The target was a DUF2591 domain-containing protein from Enterobacteriaceae, possibly one domain of the full protein: MKIKTEELRGDLLDLAVALAVGEIRPRINLGGGCVVSNGHSLHRFYPSSEWQHGGPLIEAHSPVITICQAKIRTEISTFEDDVSKTGIGYGLTYLESFCRALVSLKLGDEVNIPDELTA

The starting binder was a 70-residue minibinder: MTAKEELKKFVEEYKKYGSELESFDEIKKLMRKIAKGIKNKELLKLIKEAIEEEDPQEELNKLVVKFGLN

This is the structural model for those sequences.
């Protein structure tokens, strides 16, 4: 499915983050919730709602976070091989805003999520 | 009952116990237990094939998409 990054939320936002950062075999579990694999087991991956999962990603990407009225805005910029890239995301929480910015940076402002990952 | 309807029941039963399982071995064990109730031979074959893969839950997701249950 194609979906705008700004419209990602909940499990789909978590899945998009997993795709963006290259987690192994990410998907929505049949009972709900994003999971990733380590080859022997599944692990829950909730970067948009669980600080223990999202916090390390924030630390690794050094975002600029600002508050605009009732919204939180996150900007993540990279500069590699003379190429500058920027991802911007908004949300009602720091984690949501950051996750959308990270997905925007890595996958763009519209993402294609394979249907088999959301069963 | 159609294969699609049996798979839907399989998935509903899986969700009761499987959503908290993390071990691939325990997931396979649960799927084998539920598979005993499947009467459609073609579906049973597909589920047995999924159980033997490295990540049986990923393969079950693919079956769900194949049968249009997503």
């Amino acid at each position: 499915m194609k979906i705008k990054t700004e419209e990602l939320r909940g499990d789909l936002l978590d899945l998009a983050v997993a795709l963006a950062v290259g987690e192994i075999r990410p998907r929505i579990n049949l009972g709900g919730g994003c999971v990733v694999s380590n080859g022997h087991s599944l692990h829950r991956f909730y970067p948009s709602s669980e600080w223990q999962h999202g916090g390390p990603l924030i630390e690794a990407h050094s975002p600029v976070i600002t508050i605009c009225q009732a919204k939180i805005r996150t900007e993540i910029s990279t500069f590699e091989d003379d190429v500058s890239k920027t991802g911007i995301g908004y949300g009602l929480t720091y984690l949501e805003s950051f996750c959308r910015a990270l997905v925007s940076l890595k996958l763009g402002d519209e993402v294609n999520i394979p249907d088999e990952l959301t069963a | 009952m159609t294969a699609k309807e049996e798979l839907k029941k399989f998935v509903e039963e899986y969700k009761k116990y499987g959503s908290e399982l993390e071990s691939f071995d325990e997931i396979k064990k649960l799927m084998r237990k539920i598979a005993k109730g499947i009467k459609n031979k073609e579906l049973l074959k597909l589920i047995k094939e999924a159980i033997e893969e490295e990540d049986p839950q990923e393969e079950l997701n693919k079956l769900v998409v194949k049968f249009g249950l997503n």

The site on the target took in strand residues Arg27, Ile28, Asn29, Ser37, Ser41, Leu42 and Arg44, loop residues Ile24, Arg25, Leu30, Gly31, Gly39, His40 and Ala119, and the helical stretch Asp115 to Leu117. The binder met it with helices 1, 2 and 4 and two loops. Binder helix 1 lay against target Leu30, binder residues 19 to 27 ran alongside the target segment from Gly39 to Arg44, and helix 4 with its preceding loop reached from target Arg25 to Ala119.

All structures and effects described here came from computation, with no experiment behind them. Each variant was made from the best design so far and compared with it.

## Variant 1: N61M

N61M, in binder helix 4, gave higher predicted affinity. Asn61 had touched target Leu30 and Ala119, and Met61 kept both while also reaching Arg27 and Leu117. A longer, flexible, nonpolar side chain probably suited this mostly greasy patch better than a short amide. The mutation was carried forward.

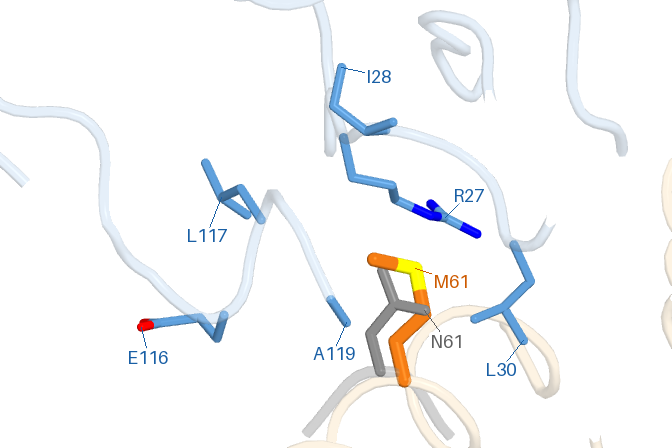
N61M near target Arg27, Leu30, Leu117 and Ala119, with the old side chain gray, the new one orange and target residues blue. Here and below, any dashes link polar atoms that lie close in one sampled model; the description keeps to bonds found in a majority of the models.

## Variant 2: E58F

With E58F, also in helix 4, the binder came out far ahead in the prediction. Glu58 had formed a salt bridge with target Arg25, whereas Phe58 rested against Arg25, Arg27 and Leu117. Binder Asp55 also gained a hydrogen bond to target Ser37. Arginine offers a flat guanidinium group and a hydrocarbon stem, and covering these with a ring was apparently worth more than the charge pair. This became the best design so far.

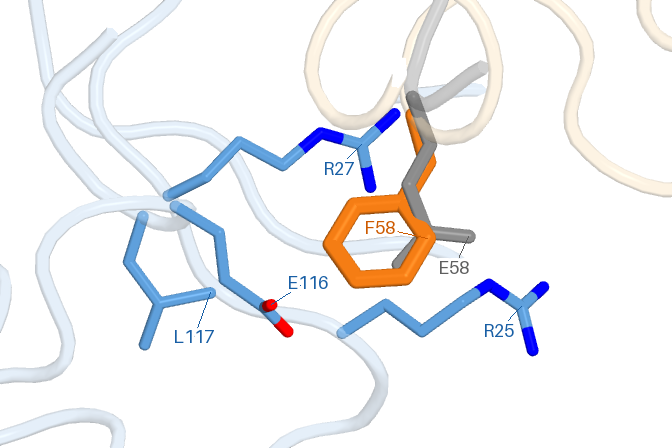
E58F beside target Arg25, Arg27 and Leu117.

## Variant 3: F24S

Predicted affinity was lower with F24S, in helix 2. Phe24 had spread across target Gly39, His40, Ser41 and Leu42. Ser24 kept the main-chain hydrogen bond to His40 and added another bond to that residue's backbone, but touched none of the others. The extra bond seemingly could not repay the loss of the ring's broad surface.

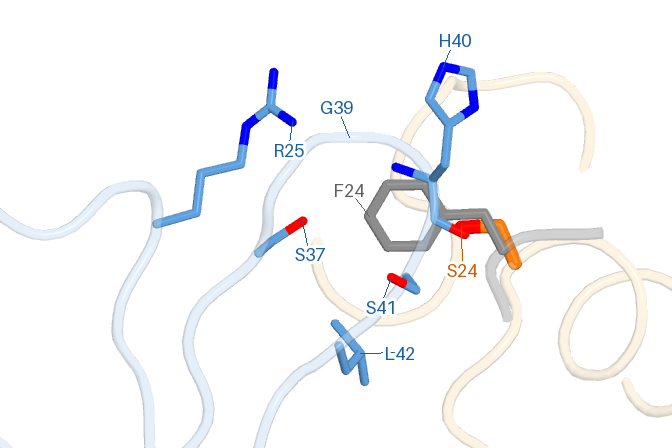
F24S alongside target Gly39, His40, Ser41 and Leu42.

## Variant 4: K15L and D55S

K15L in helix 1, together with D55S in the loop before helix 4, fell far behind in the prediction. Lys15 had touched target Leu30 and hydrogen-bonded to its backbone, while Asp55 had paired with Arg25 and Arg27 and bonded to Ser37. The variant could not be placed reliably on the target, so its contacts were unknown. Removing polar anchors at separate parts of the site may have been too much, but neither mutation could be singled out.

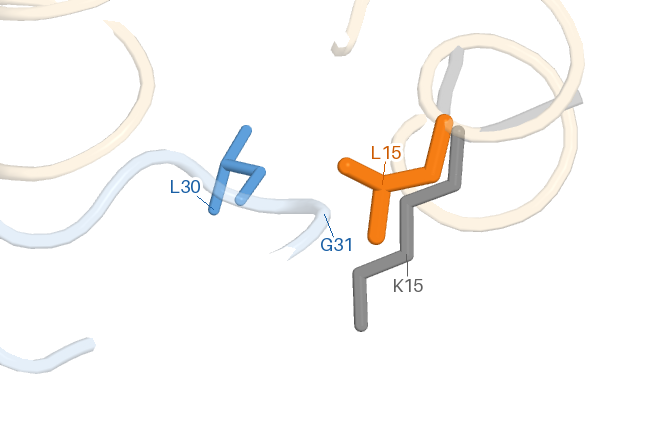
K15L near target Leu30 and Gly31, with the variant laid onto the earlier design's pose.

## Variant 5: D55E

The conservative mutation D55E lowered predicted affinity. Glu55 reproduced the aspartate's salt bridges to target Arg25 and Arg27 and its hydrogen bond to Ser37, though binder Asn70 lost touch with target Ala119. The local contacts did not explain the result; perhaps the longer side chain reached the same partners less comfortably.

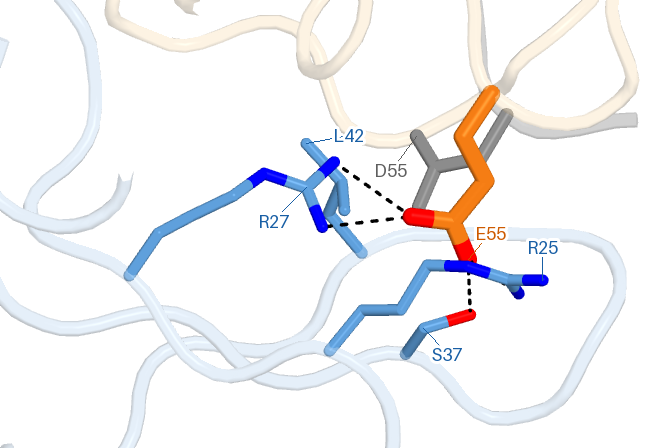
D55E among target Arg25, Arg27 and Ser37.

## Variant 6: K15R and E54F

Combining K15R with the loop mutation E54F made predicted affinity much lower. Arg15 still bonded to the backbone of target Leu30 but no longer nestled against that residue. Phe54 exchanged a salt bridge with target Arg25 for contact with Arg25 and Gly39, and binder Asp55 lost its own bridge to Arg25. With changes in both regions, this variant alone could not apportion the loss.

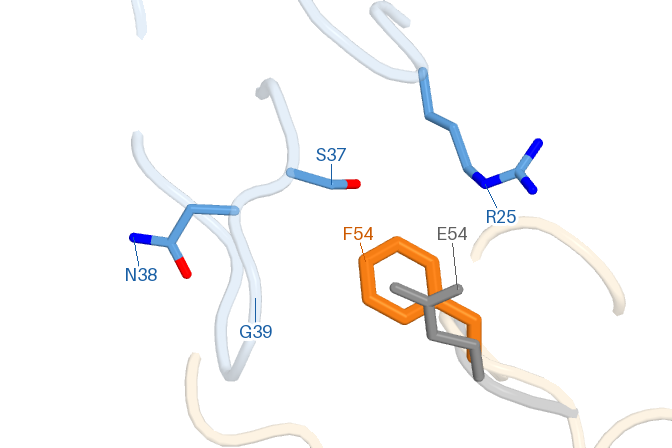
E54F near target Arg25, Ser37 and Gly39.

## Variant 7: M61F

M61F came out behind in the prediction. Phe61 retained target Arg27, Leu30 and Ala119 but missed Leu117. Other binder residues suffered too: Ser19 lost its hydrogen bond to target Arg44, Ile27 its contact with Leu42, and Leu60 its contact with Leu30. A rigid ring may have shifted the binder where methionine could bend to fit.

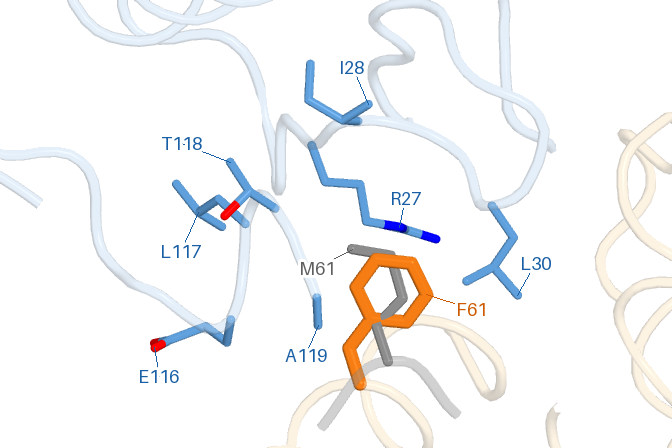
M61F amid target Arg27, Leu30, Leu117 and Ala119.

## Variant 8: K15H and F58Q

The pair K15H and F58Q produced a large drop in predicted affinity. His15 kept the bond to the backbone of target Leu30 but leaned on Gly31 instead. Gln58 stayed against Arg25 and Arg27 without reaching Leu117, and binder Asp55 lost its bond to Ser37. Giving up the ring at 58 was a plausible cause, given variant 2, although His15 may have contributed.

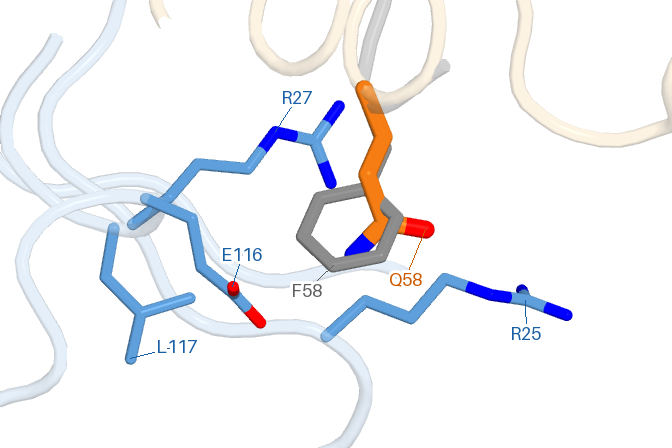
F58Q beside target Arg25, Arg27 and Leu117.

## Variant 9: K15R

On its own, K15R left the binder behind in the prediction. Like lysine, Arg15 touched target Leu30 and bonded to its backbone, so the contacts offered no explanation. The loss was smaller than in variant 6, suggesting that E54F had added to the cost there, at least alongside Arg15.

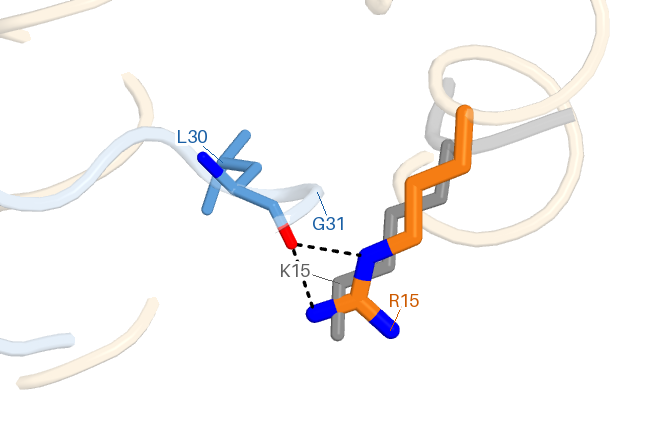
K15R next to target Leu30 and Gly31.

## Variant 10: V64F

Predicted affinity went down with V64F, in helix 4. Val64 had sat against target Ala119, the last residue of the chain shown, whereas Phe64 only grazed it. The larger side chain probably found no surface to cover at this edge of the site.

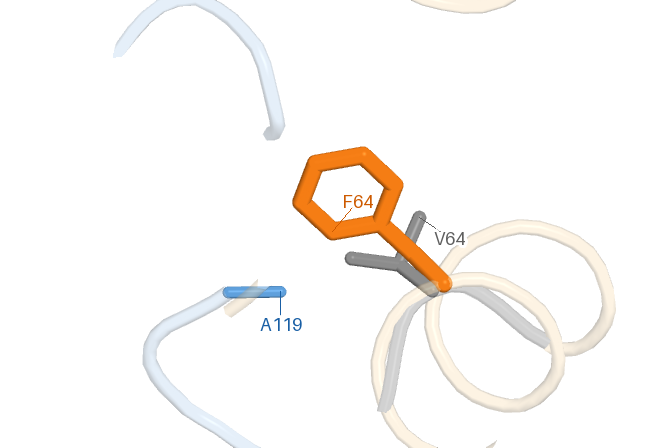
V64F near target Ala119.

## Variant 11: Q57Y and V65H

Two helix 4 mutations, Q57Y and V65H, together came out far behind in the prediction. Gln57 had hydrogen-bonded to target Arg27 and Asn29, and Val65 had touched Glu116. No trustworthy binding arrangement emerged for the variant. A bulky tyrosine might have disrupted the polar network, but the histidine could also have been responsible.

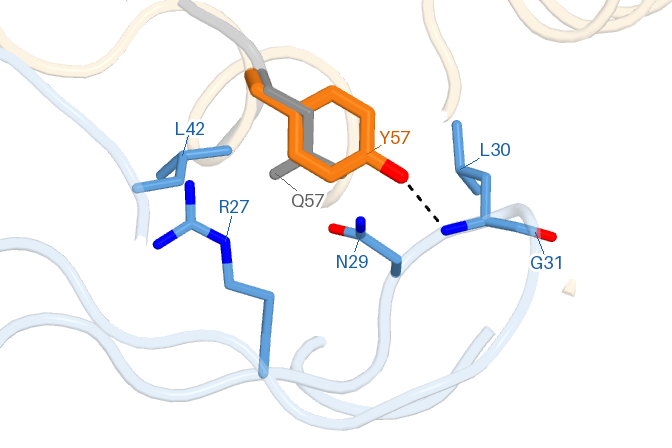
Q57Y near target Arg27, Asn29, Leu30 and Leu42.

## Variant 12: F24I

F24I gave lower predicted affinity. Ile24 preserved the main-chain bond to target His40 and contact with His40 and Leu42, but lost Gly39 and Ser41. Binder Asp55 also let go of target Arg25 and Ser37. Hydrophobicity alone seemed insufficient here, as a branched side chain is a poor copy of a flat ring.

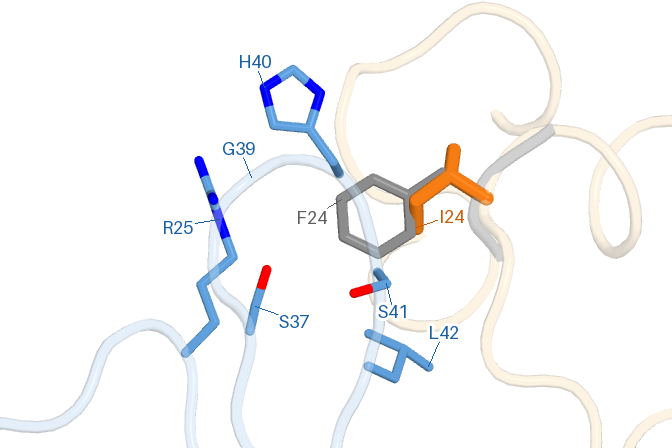
F24I alongside target Gly39, His40, Ser41 and Leu42.

## Variant 13: I34K and E54W

I34K in helix 2, combined with E54W, came out ahead in the prediction. Neither residue at 34 made lasting contact with the target. Trp54 replaced the glutamate's salt bridge to target Arg25 with contacts to Ile24, Arg25 and Ser37, plus a hydrogen bond to the Gly39 backbone. Binder Glu59 now paired with Arg25 while Asp55 ceased to, and Phe24 lost Gly39.

Tryptophan has a larger ring than the phenylalanine of variant 6, and an NH that can donate a hydrogen bond. That made it the likelier source of the gain, though neither mutation was tested alone. Both were carried forward.

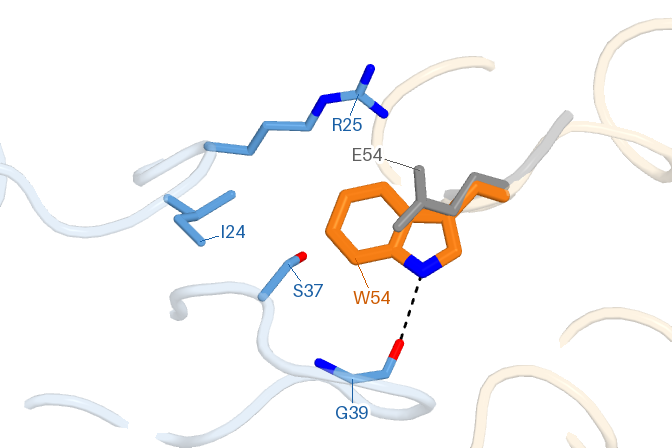
E54W among target Ile24, Arg25, Ser37 and Gly39.

## Variant 14: Q57D

Q57D left predicted affinity about unchanged. Asp57 turned the hydrogen bond with target Arg27 into a salt bridge and kept the bond to Asn29 and contact with Leu42. Binder Val64 gained target Leu30, while Ser19 lost its bond to Asn29. These changes may have cancelled, and Gln57 was retained.

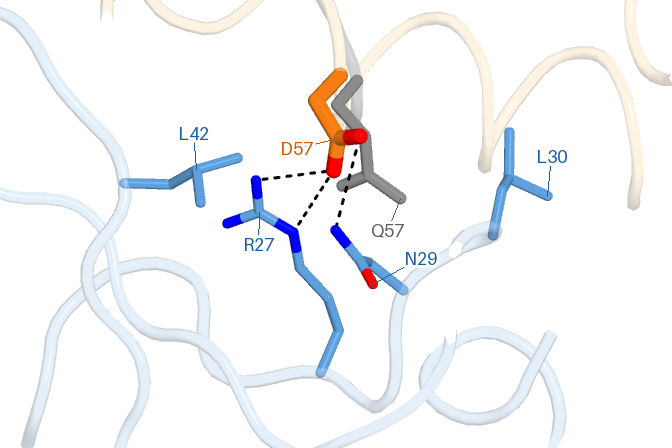
Q57D near target Arg27, Asn29 and Leu42.

## Variant 15: F58Y

F58Y finished roughly level in the prediction. In the best design so far, Phe58 lay against target Arg25 and Arg27, and Tyr58 did the same. The ring was presumably what mattered, since the hydroxyl found no partner. Phe58 stayed.

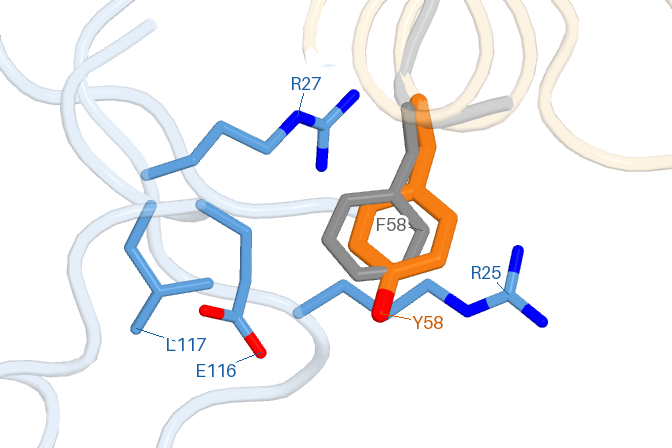
F58Y beside target Arg25 and Arg27.

## Variant 16: E20W and Q57I

Predicted affinity was far lower when the loop mutation E20W accompanied Q57I. Glu20 had formed a salt bridge with target Arg44, but Trp20 had no persistent partner. Ile57 could not make glutamine's hydrogen bonds and merely brushed Arg27, Asn29 and Leu30. Target Asn29 traded its bond with binder Ser19 for one with Tyr14, and binder Phe24 and Trp54 gained contact with Gly39. The lost polar interactions probably outweighed these gains, though each mutation's share was unknown.

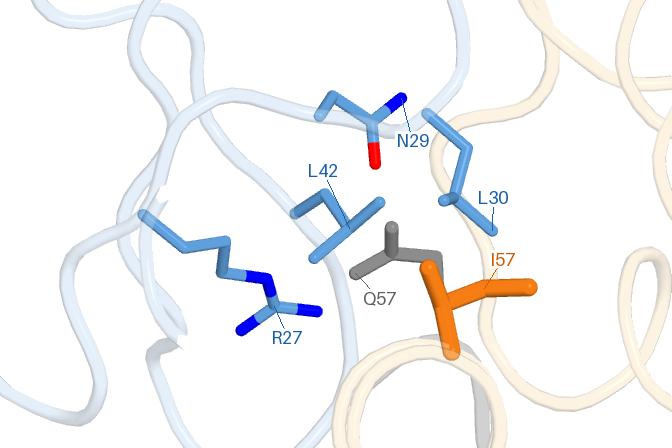
Q57I near target Arg27, Asn29, Leu30 and Leu42.

## Variant 17: F24I

F24I, now in the presence of Lys34 and Trp54, again came out behind in the prediction. Ile24 kept target His40 and Ser41 and gained Gly39, but lost Leu42. Despite some new contacts elsewhere, binder Trp54 lost target Ile24 and its hydrogen bond to Gly39, and Asp55 lost Ser37. Both isoleucine variants thus disturbed Asp55, suggesting that Phe24 helped seat that loop.

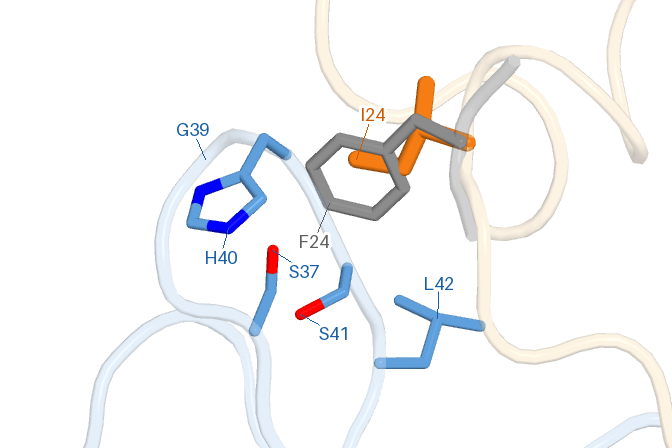
F24I against target Gly39, His40, Ser41 and Leu42.

## Variant 18: L21A and V64A

The loop mutation L21A, paired with V64A, sent predicted affinity much lower. Leu21 had only skimmed target Leu42, and Val64 had touched Ala119. Neither alanine held a contact, and binder Glu59 lost its salt bridge to target Arg25. The drop was large for such modest contacts, so these side chains may also have supported the binder's own shape; their effects were not separated.

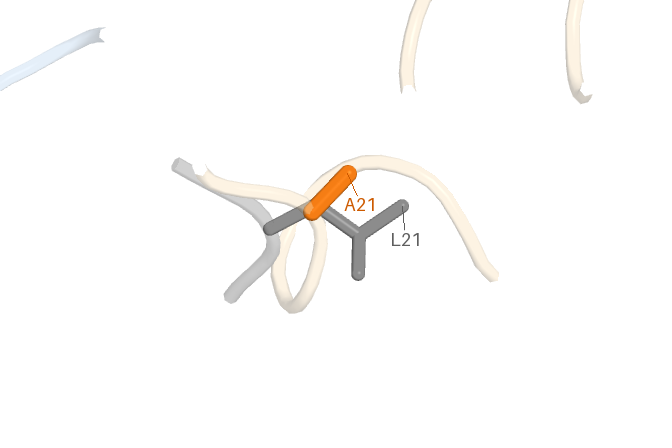
L21A, with no target residue close enough to be drawn.

## The best design and what the target favored

Variant 13 was the best overall, carrying I34K, E54W, E58F and N61M. It came out far ahead of the start in the prediction, with a confidently modelled interface.

Its sequence was: MTAKEELKKFVEEYKKYGSELESFDEIKKLMRKKAKGIKNKELLKLIKEAIEEWDPQFELMKLVVKFGLN

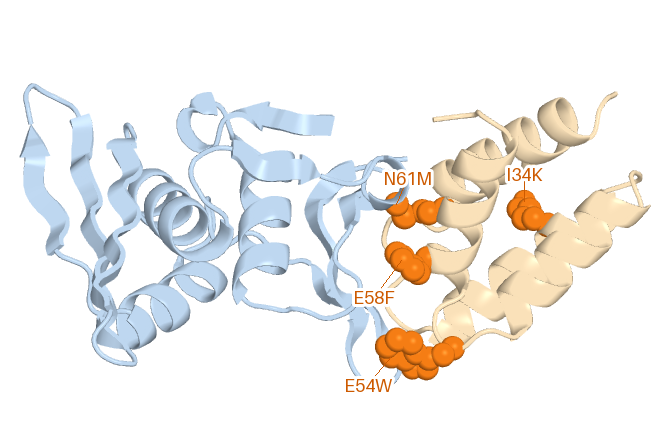
The whole final complex, with the target pale blue, the binder pale orange and side chains that differ from the start as orange spheres.

The predictions favored a binder that met target Arg25 and Arg27 with both rings and acids: phenylalanine or tyrosine at binder position 58, probably tryptophan at 54, and aspartate rather than glutamate at 55. Position 57 accepted glutamine or aspartate, each able to bond to target Arg27 and Asn29. Flexible methionine at 61 best suited the patch around target Leu30 and Leu117. Phenylalanine was preferred at 24, beside target His40 to Leu42, where the binder's main chain also made hydrogen bonds. Lysine was favored at 15, by target Leu30, and valine at 64, by Ala119.

The predictions argued against serine or isoleucine at 24, phenylalanine at 61 or 64, and arginine at 15. Less certainly, because the evidence came from paired mutations, they discouraged removing the charges at 20 and 55, placing bulky or nonpolar residues at 57, and trimming 21 and 64 to alanine.